# Side-chain replacements in a minibinder against a Kp4 domain protein

The target is a killer toxin Kp4 domain-containing protein from Dikarya.

Target sequence: MKASLILPTALTLFITTTITTSSALGINCRGSLFCAFGSVGSLSELQQKANNLHDDALFAEGQHIVCHYDDGSNPGLCAFTQNTNGQPINGRRTKELLAGLAAHGCNRCGSNPFQNNDVSQGQLTVNYVAVKG

Starting binder sequence: DELEKRQAEVAKEIMKNMPDQNDEEAIDAYMKEMGKKYGKNGAKLFYDYVMKRYGPELDEDQLKELRKIMSYFLTKEELDELQ

Structure prediction before any mutation:
């Protein structure tokens, strides 16, 4: 009996696969394919723009709170909230959640839950957005 | 070189005017138009550009999205050959 017969590596893969099939999603760096493109901008550039937000300013669910656009080309990254049941977010909380995404290791896109590490209970999202006009 | 310049031009045009990611109807119409405009040759230019510059950074979901975009330019058989 060799250690290879145990295949504990397969158990590790099972755990990883099981976790990835869970419907509960916490803080993550997911987003559109276009998030990978350097021309879309970076989370740190969004944070720089977010420094100008007044701490008490309120932003509605889905409102593009802060955006970074590449010069003369397609849209870039915007921060906005989802799953808030219509509750607004303020500028202070926006800055905290953006910093949380950066601390998590996100470079461009991602979602940071408001609570319980569960995006379905409210989240700040950074993702690629098209310029409408 | 000229090939690399052409790759960048095609990719930038496609990316520049991409509709909102939540507007499936607009994306479908736009991608059908781009497929007519650029055909199989444009598809190869776009794919090669994306994979060369960004391939190592793409996760599973992003690769799936790329494959979906390529399906507007390529047949199922041609798409399978990109592997």
């Amino acid at each position: 009996m060799k250690a290879s017969l145990i295949l504990p590596t397969a158990l590790t893969l099972f755990i990883t696969t099981t976790i990835t099939t869970s419907s509960a999603l916490g803080i993550n760096c997911r987003g559109s394919l276009f998030c990978a493109f350097g021309s879309v901008g970076s989370l740190s550039e969004l944070q720089q723009k977010a420094n100008n937000l007044h701490d008490d300013a309120l932003f509605a669910e889905g409102q593009h709170i802060v955006c970074h656009y590449d010069d003369g080309s397609n849209p870039g990254l915007c921060a906005f909230t989802q799953n808030t049941n219509g509750q607004p977010i303020n500028g202070r909380r926006t800055k905290e959640l953006l910093a949380g995404l950066a601390a998590h290791g996100c470079n461009r896109c991602g979602s940071n839950p408001f609570q319980n590490n569960d995006v379905s209970q409210g989240q700040l999202t950074v993702n690629y957005v098209a310029v409408k006009g | 070189d000229e090939l690399e310049k052409r790759q960048a031009e095609v990719a930038k045009e496609i990316m520049k005017n991409m509709p909102d990611q939540n507007d499936e109807e607009a994306i479908d119409a736009y991608m059908k138009e781009m497929g007519k405009k650029y055909g199989k040759n444009g598809a190869k230019l776009f794919y090669d550009y994306v994979m060369k510059r960004y391939g190592p950074e793409l996760d599973e979901d992003q690769l799936k999205e790329l494959r979906k975009i390529m399906s507007y330019f390529l047949t199922k058989e041609e798409l399978d050959e990109l592997q």

All structures and binding outcomes here are predictions from modelled interfaces, not measurements.

## Step 1: P19→L

Binder P19, in the loop after helix 1, only grazes target A130. With leucine in its place, the predicted effect on binding is impairment, and the starting design remains the incumbent. The variant has no reliable bound structure. Proline restricts the backbone, so its value may lie in shaping the loop more than in touching the target.

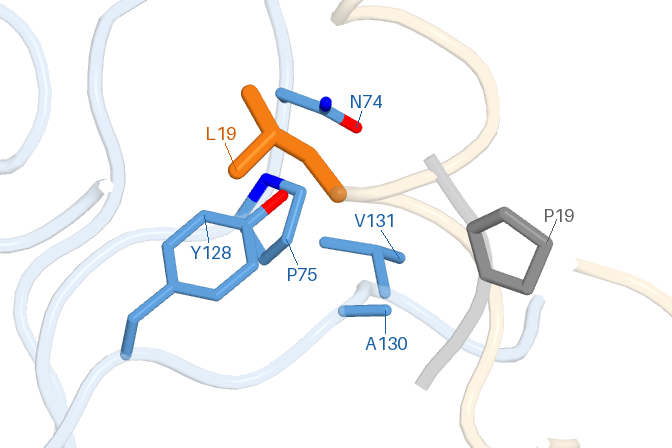
P19→L overlaid on the earlier pose near target Y128, A130 and V131, with the old side chain gray, the new one orange and target residues blue. Only one of the repeated predictions is pictured each time, with dashes for its possible hydrogen bonds; the text follows the consensus of the predictions, so the two can differ.

## Step 2: Q62→E

Binder Q62, in helix 4, hydrogen-bonds to the backbone of target S32 and rests against L33. We would expect the glutamate variant to bind more weakly than the incumbent, which stays. Its placement on the target is uncertain. Glutamate keeps the shape of glutamine but adds a charge and cannot donate a hydrogen bond, either of which could be costly here.

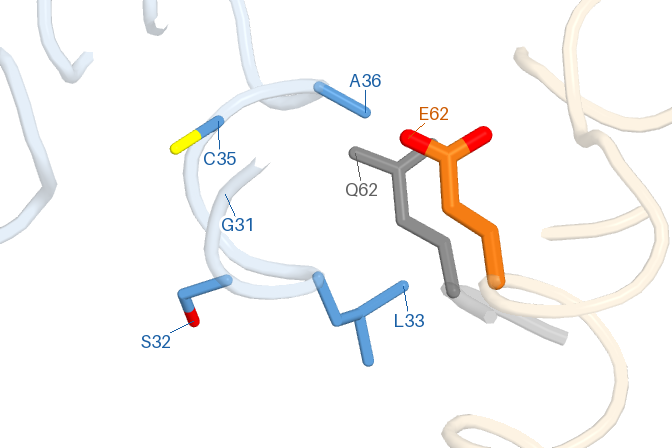
Q62→E overlaid on the earlier pose beside target S32 and L33.

## Step 3: Q21→W

Binder Q21, a loop residue, hydrogen-bonds to the backbone of target Y128. Replacement with tryptophan is predicted to be affinity-reducing and is dropped. The model cannot settle on a complex, perhaps because the large double ring is hard to fit beside this target strand.

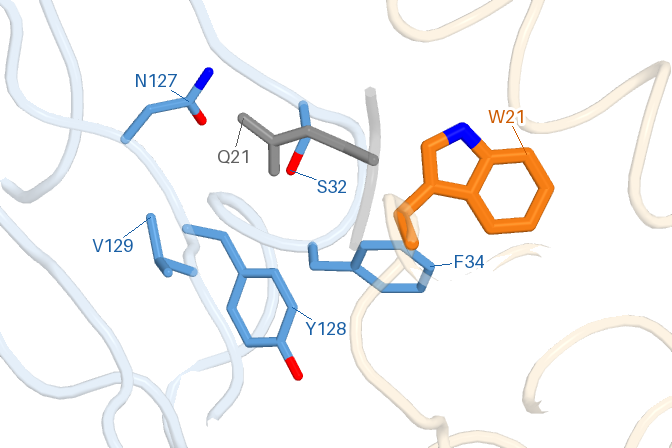
Q21→W with target F34, N127 and Y128.

## Step 4: Q21→M

Methionine now replaces binder Q21, the hydrogen-bond partner of the target Y128 backbone. The modelled change has essentially no net effect on binding, so the incumbent stands.

M21 lies against target F34, and binder M18 gains a backbone hydrogen bond to Y128. The salt bridge between binder E57 and target R108 disappears. These gains and losses may cancel, and the glutamine's own hydrogen bond appears to be replaceable.

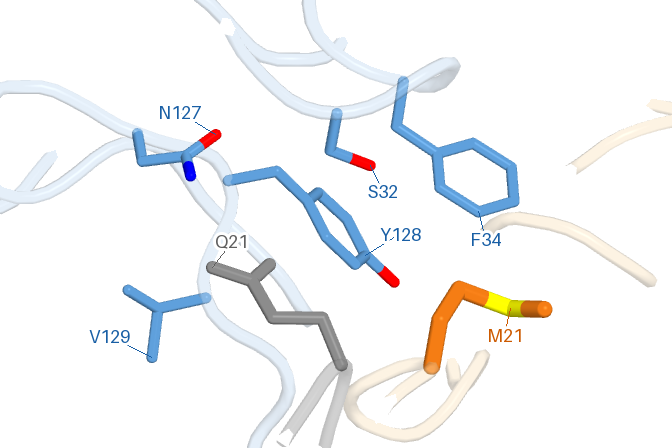
Q21→M with target S32, F34 and Y128.

## Step 5: M15→W, Q21→E and Q62→R

Binder M15, in helix 1, contacts target F34 and F37, while Q21 and Q62 hydrogen-bond to the backbones of target Y128 and S32, respectively. With tryptophan, glutamate and arginine at these positions, expected binding is weaker than the incumbent's, and all three are discarded.

No dependable pose emerges. Tryptophan could crowd the two phenylalanines, or the new charges could disturb the backbone contacts, but the effects cannot be separated.

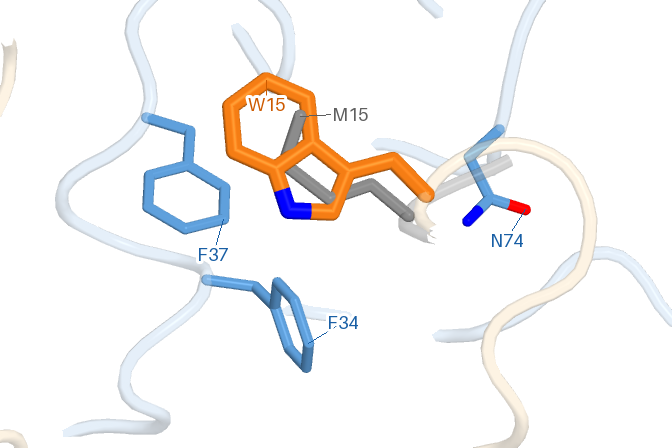
M15→W overlaid on the earlier pose near target F34 and F37.

## Step 6: K16→L

Binder K16, in helix 1, makes marginal contact with target N74 and P75. The leucine replacement is computed to reduce affinity, so lysine stays. The variant cannot be placed with confidence, and the slight original contacts do not explain the loss.

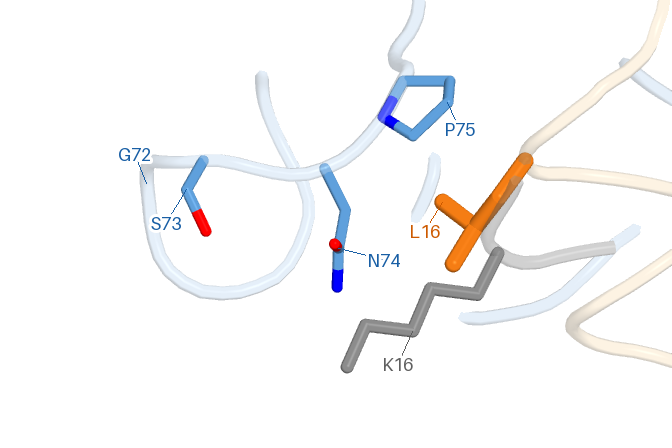
K16→L near target N74 and P75.

## Step 7: M18→K

Binder M18, in the loop after helix 1, sits against target F34. Changing it to lysine is predicted to impair binding, and the incumbent is retained. The binding mode is unresolved. Lysine is similarly long and flexible, but burying its charged tip against a phenyl ring probably costs too much lost hydration.

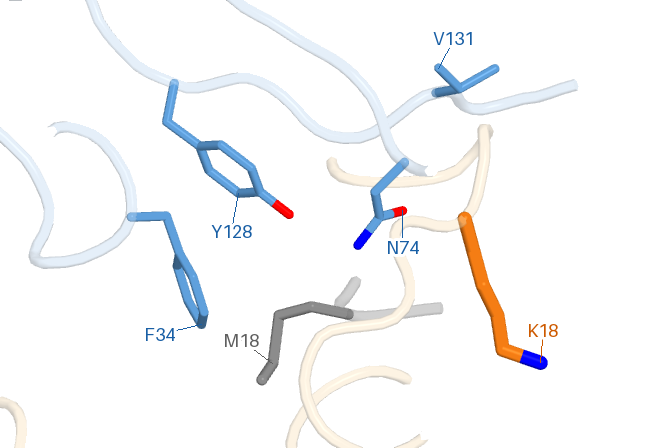
M18→K overlaid on the earlier pose near target F34, Y128 and V131.

## Step 8: E57→V, L58→K and D61→S

Binder E57, in helix 3, forms a salt bridge with target R108. Binder L58, in the following loop, contacts target L33, and D61, in helix 4, brushes target R30. We would expect the variant carrying valine, lysine and serine to bind less well than the incumbent, and it is set aside.

The model gives no trustworthy complex. Placing a charge against target L33 is a plausible cause, although no single replacement can be blamed.

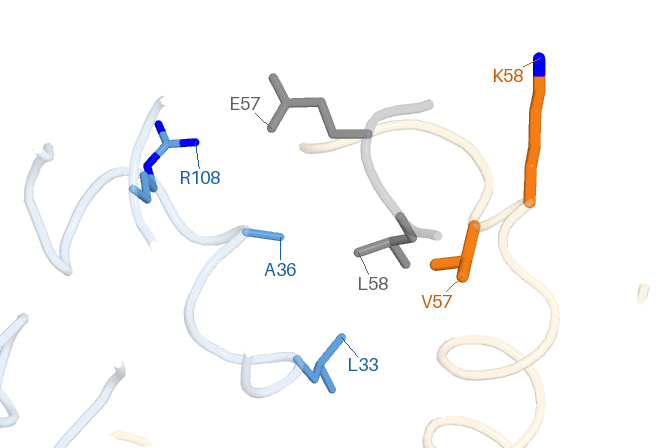
E57→V and L58→K overlaid on the earlier pose near target L33, A36 and R108.

## Step 9: P19→I

Isoleucine replaces binder P19, the loop residue in light contact with target A130. The prediction classes this as affinity-reducing, and proline is kept. As with leucine, no convincing pose is found. Two aliphatic replacements now behave alike, which supports the inference that proline contributes through loop geometry.

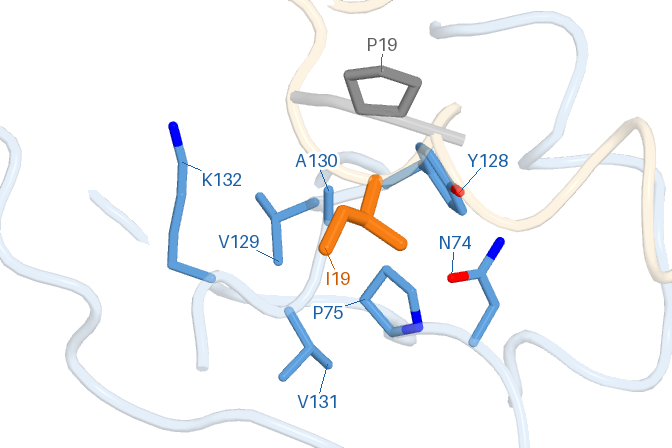
P19→I overlaid on the earlier pose near target Y128, A130 and V131.

## Step 10: E65→Q

Binder E65, in helix 4, lies against target S32 and L33, hydrogen-bonding to S32 and to the L33 backbone. With glutamine here, the predicted effect on binding is enhancement, and this variant becomes the incumbent.

Q65 preserves the packing and hydrogen-bonds to the backbones of target G31 and L33. An amide both donates and accepts hydrogen bonds, which probably suits this stretch of backbone better than a carboxylate does. Elsewhere, binder M15 gains packing and a backbone hydrogen bond with target Y128. The salt bridge from binder E57 to target R108 is lost, suggesting that it is dispensable.

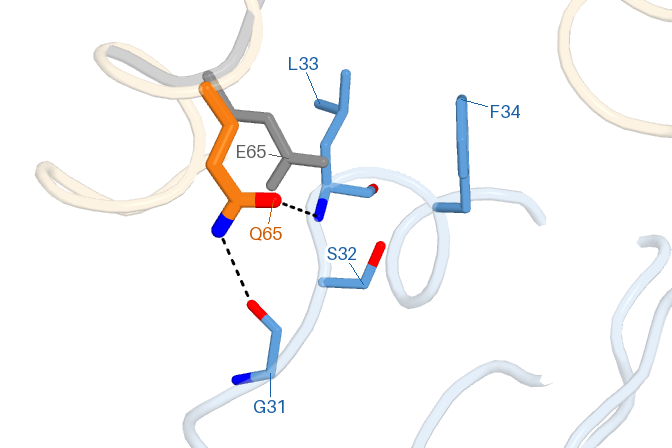
E65→Q with target G31, S32 and L33.

## Step 11: L58→V

Binder L58, in the loop between helices 3 and 4, rests on target L33. The valine variant is expected to bind far more weakly than the incumbent and is not adopted. It lacks a reliable pose. Valine is still hydrophobic, but it is shorter and branches nearer the backbone, so it may fail to reach L33 or may distort the loop.

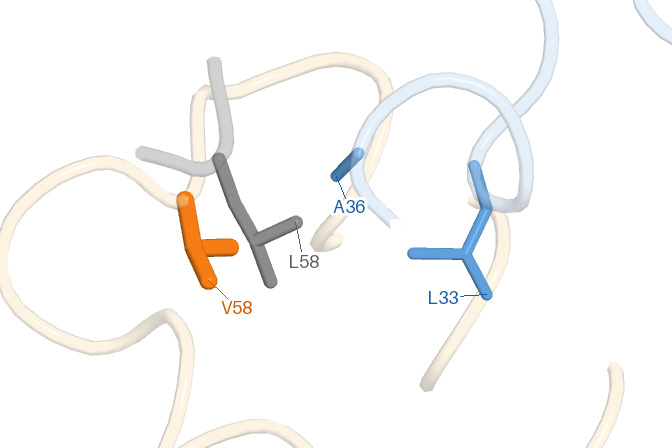
L58→V overlaid on the earlier pose beside target L33 and A36.

## Step 12: Q21→H

In the current incumbent, binder Q21 hydrogen-bonds to target N127. Replacement with histidine is predicted to be affinity-enhancing and is carried forward.

H21 makes only glancing contacts with target F80, Q82 and N127, which do not account for the gain. Given the results with tryptophan and methionine, a compact polar ring may simply fit this site better.

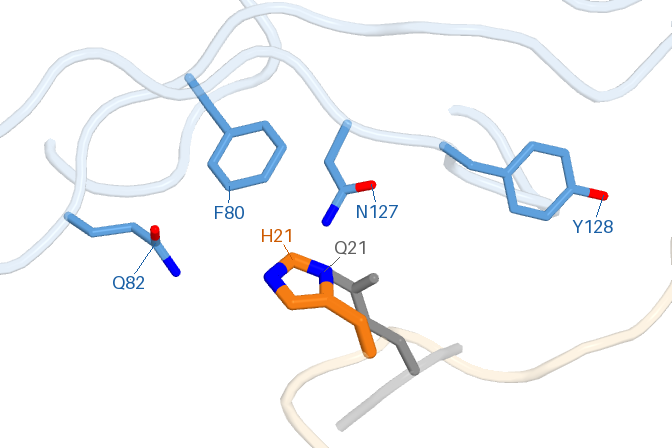
Q21→H with target F80, Q82 and N127.

## Step 13: M18→Y

Tyrosine replaces binder M18, the loop residue lying against target F34. Enhanced binding is predicted, making this the new incumbent.

Y18 keeps the F34 contact. Binder F46, in helix 3, now also meets F34, and binder H21 settles against target G31 and S32. An aromatic ring probably offers F34 a broader, more rigid surface than methionine, without the charge that lysine introduced.

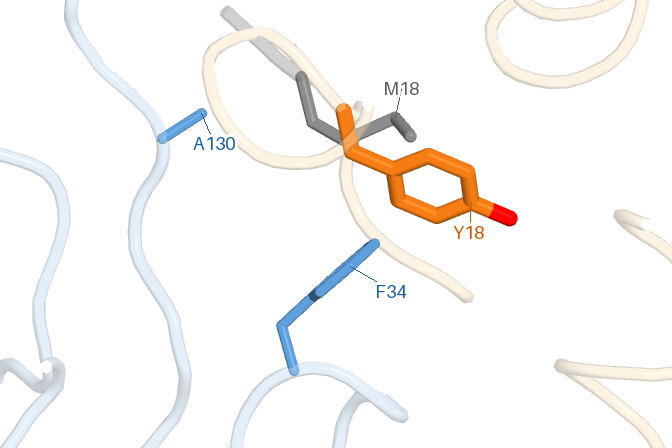
M18→Y with target F34 and A130.

## Step 14: N17→R, K44→L and E57→F

Binder N17, in the loop after helix 1, skims target A130 and V131. In helix 3, binder K44 has no persistent target contact, and E57 now only brushes target A36 and R108. With arginine, leucine and phenylalanine at these positions, we would expect stronger binding than the incumbent's, and all three are adopted.

R17 hydrogen-bonds to the backbone of target K132, while neither L44 nor F57 holds a stable contact with the target. Arginine's reach may extend the interface, but the other two could act through the binder's fold, so the gain belongs to the set.

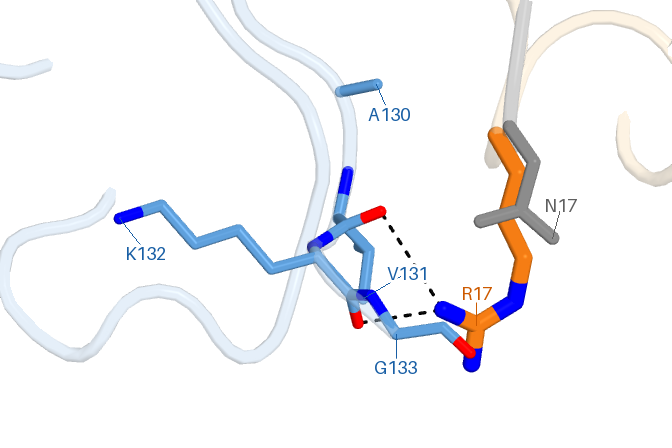
N17→R with target A130, V131 and K132.

## Step 15: Y18→K

Lysine replaces binder Y18, whose ring lies against target F34. The change is computed to be strongly affinity-reducing, and tyrosine stays. The complex is no longer well defined. Lysine has now fared worse than both methionine and tyrosine here, consistent with F34 needing an uncharged packing partner.

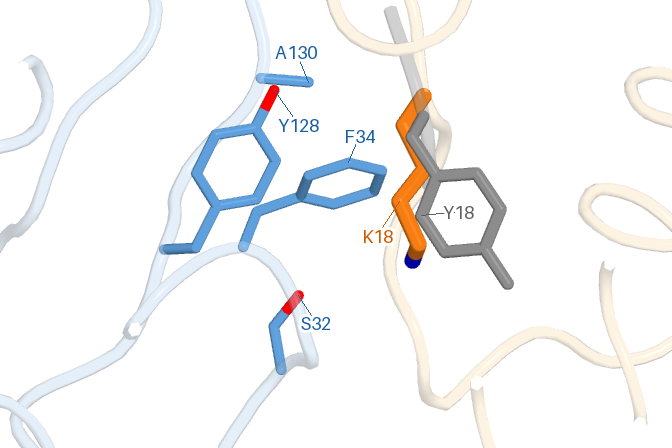
Y18→K overlaid on the earlier pose near target S32, F34 and Y128.

## Step 16: Q65→N

Binder Q65 contacts target S32 and L33 and hydrogen-bonds to the G31 and L33 backbones. Shortening it to asparagine is predicted to impair binding severely, leaving the incumbent unchanged. No credible pose results. The amide is preserved, so the likely problem is reach: one methylene fewer may leave it short of the target backbone. Asparagine is also less favorable in a helix.

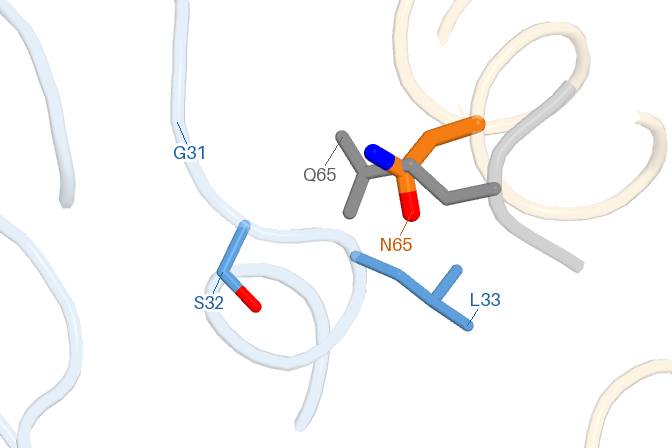
Q65→N with target G31, S32 and L33.

## Final design

The best design is the incumbent from step 14, which carries N17→R, M18→Y, Q21→H, K44→L, E57→F and E65→Q. Its interface is modelled with confidence, and its predicted binding is far stronger than that of the starting design.

Final binder sequence: DELEKRQAEVAKEIMKRYPDHNDEEAIDAYMKEMGKKYGKNGALLFYDYVMKRYGPFLDEDQLKQLRKIMSYFLTKEELDELQ

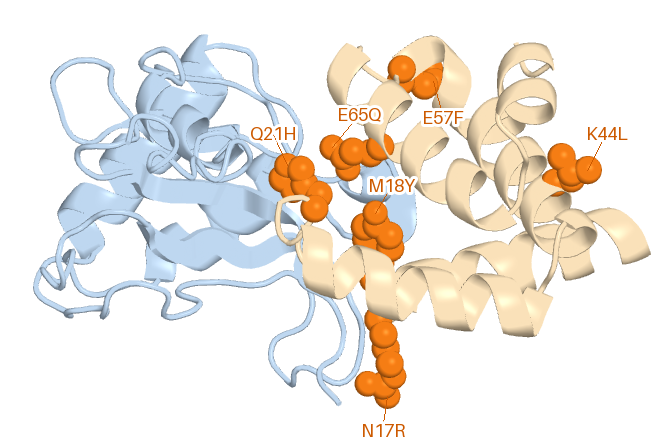
The final complex, with the target pale blue, the binder pale orange and side chains that differ from the start as orange spheres.

## What the predictions favor

The predictions favor hydrophobic cover for target L33, F34 and F37. Binder L58 and L66 meet L33; M15, Y18, F46 and I69 surround F34; and M15, Y49, V50 and Y54 cover F37. Tyrosine is the best residue tried at binder position 18, and leucine is strongly preferred to valine at 58.

Around this core, the models favor hydrogen bonds to the target backbone. Binder Q62 and Q65 engage target G31 to L33, where a neutral amide with glutamine's reach does best. Binder Y54 bonds to target G38, and binder M15, K16 and R17 to target Y128, V131 and K132, respectively. Position 21 favors histidine, which in the final model lies against target G31 and S32 and hydrogen-bonds to N127. Binder P19 and K16 are best retained, whereas a salt bridge to target R108 appears unnecessary.

The predictions argue against lysine facing target F34, carboxylates at binder positions 62 and 65, shorter side chains at 58 and 65, tryptophan at 21, and aliphatic replacements at 16 and 19.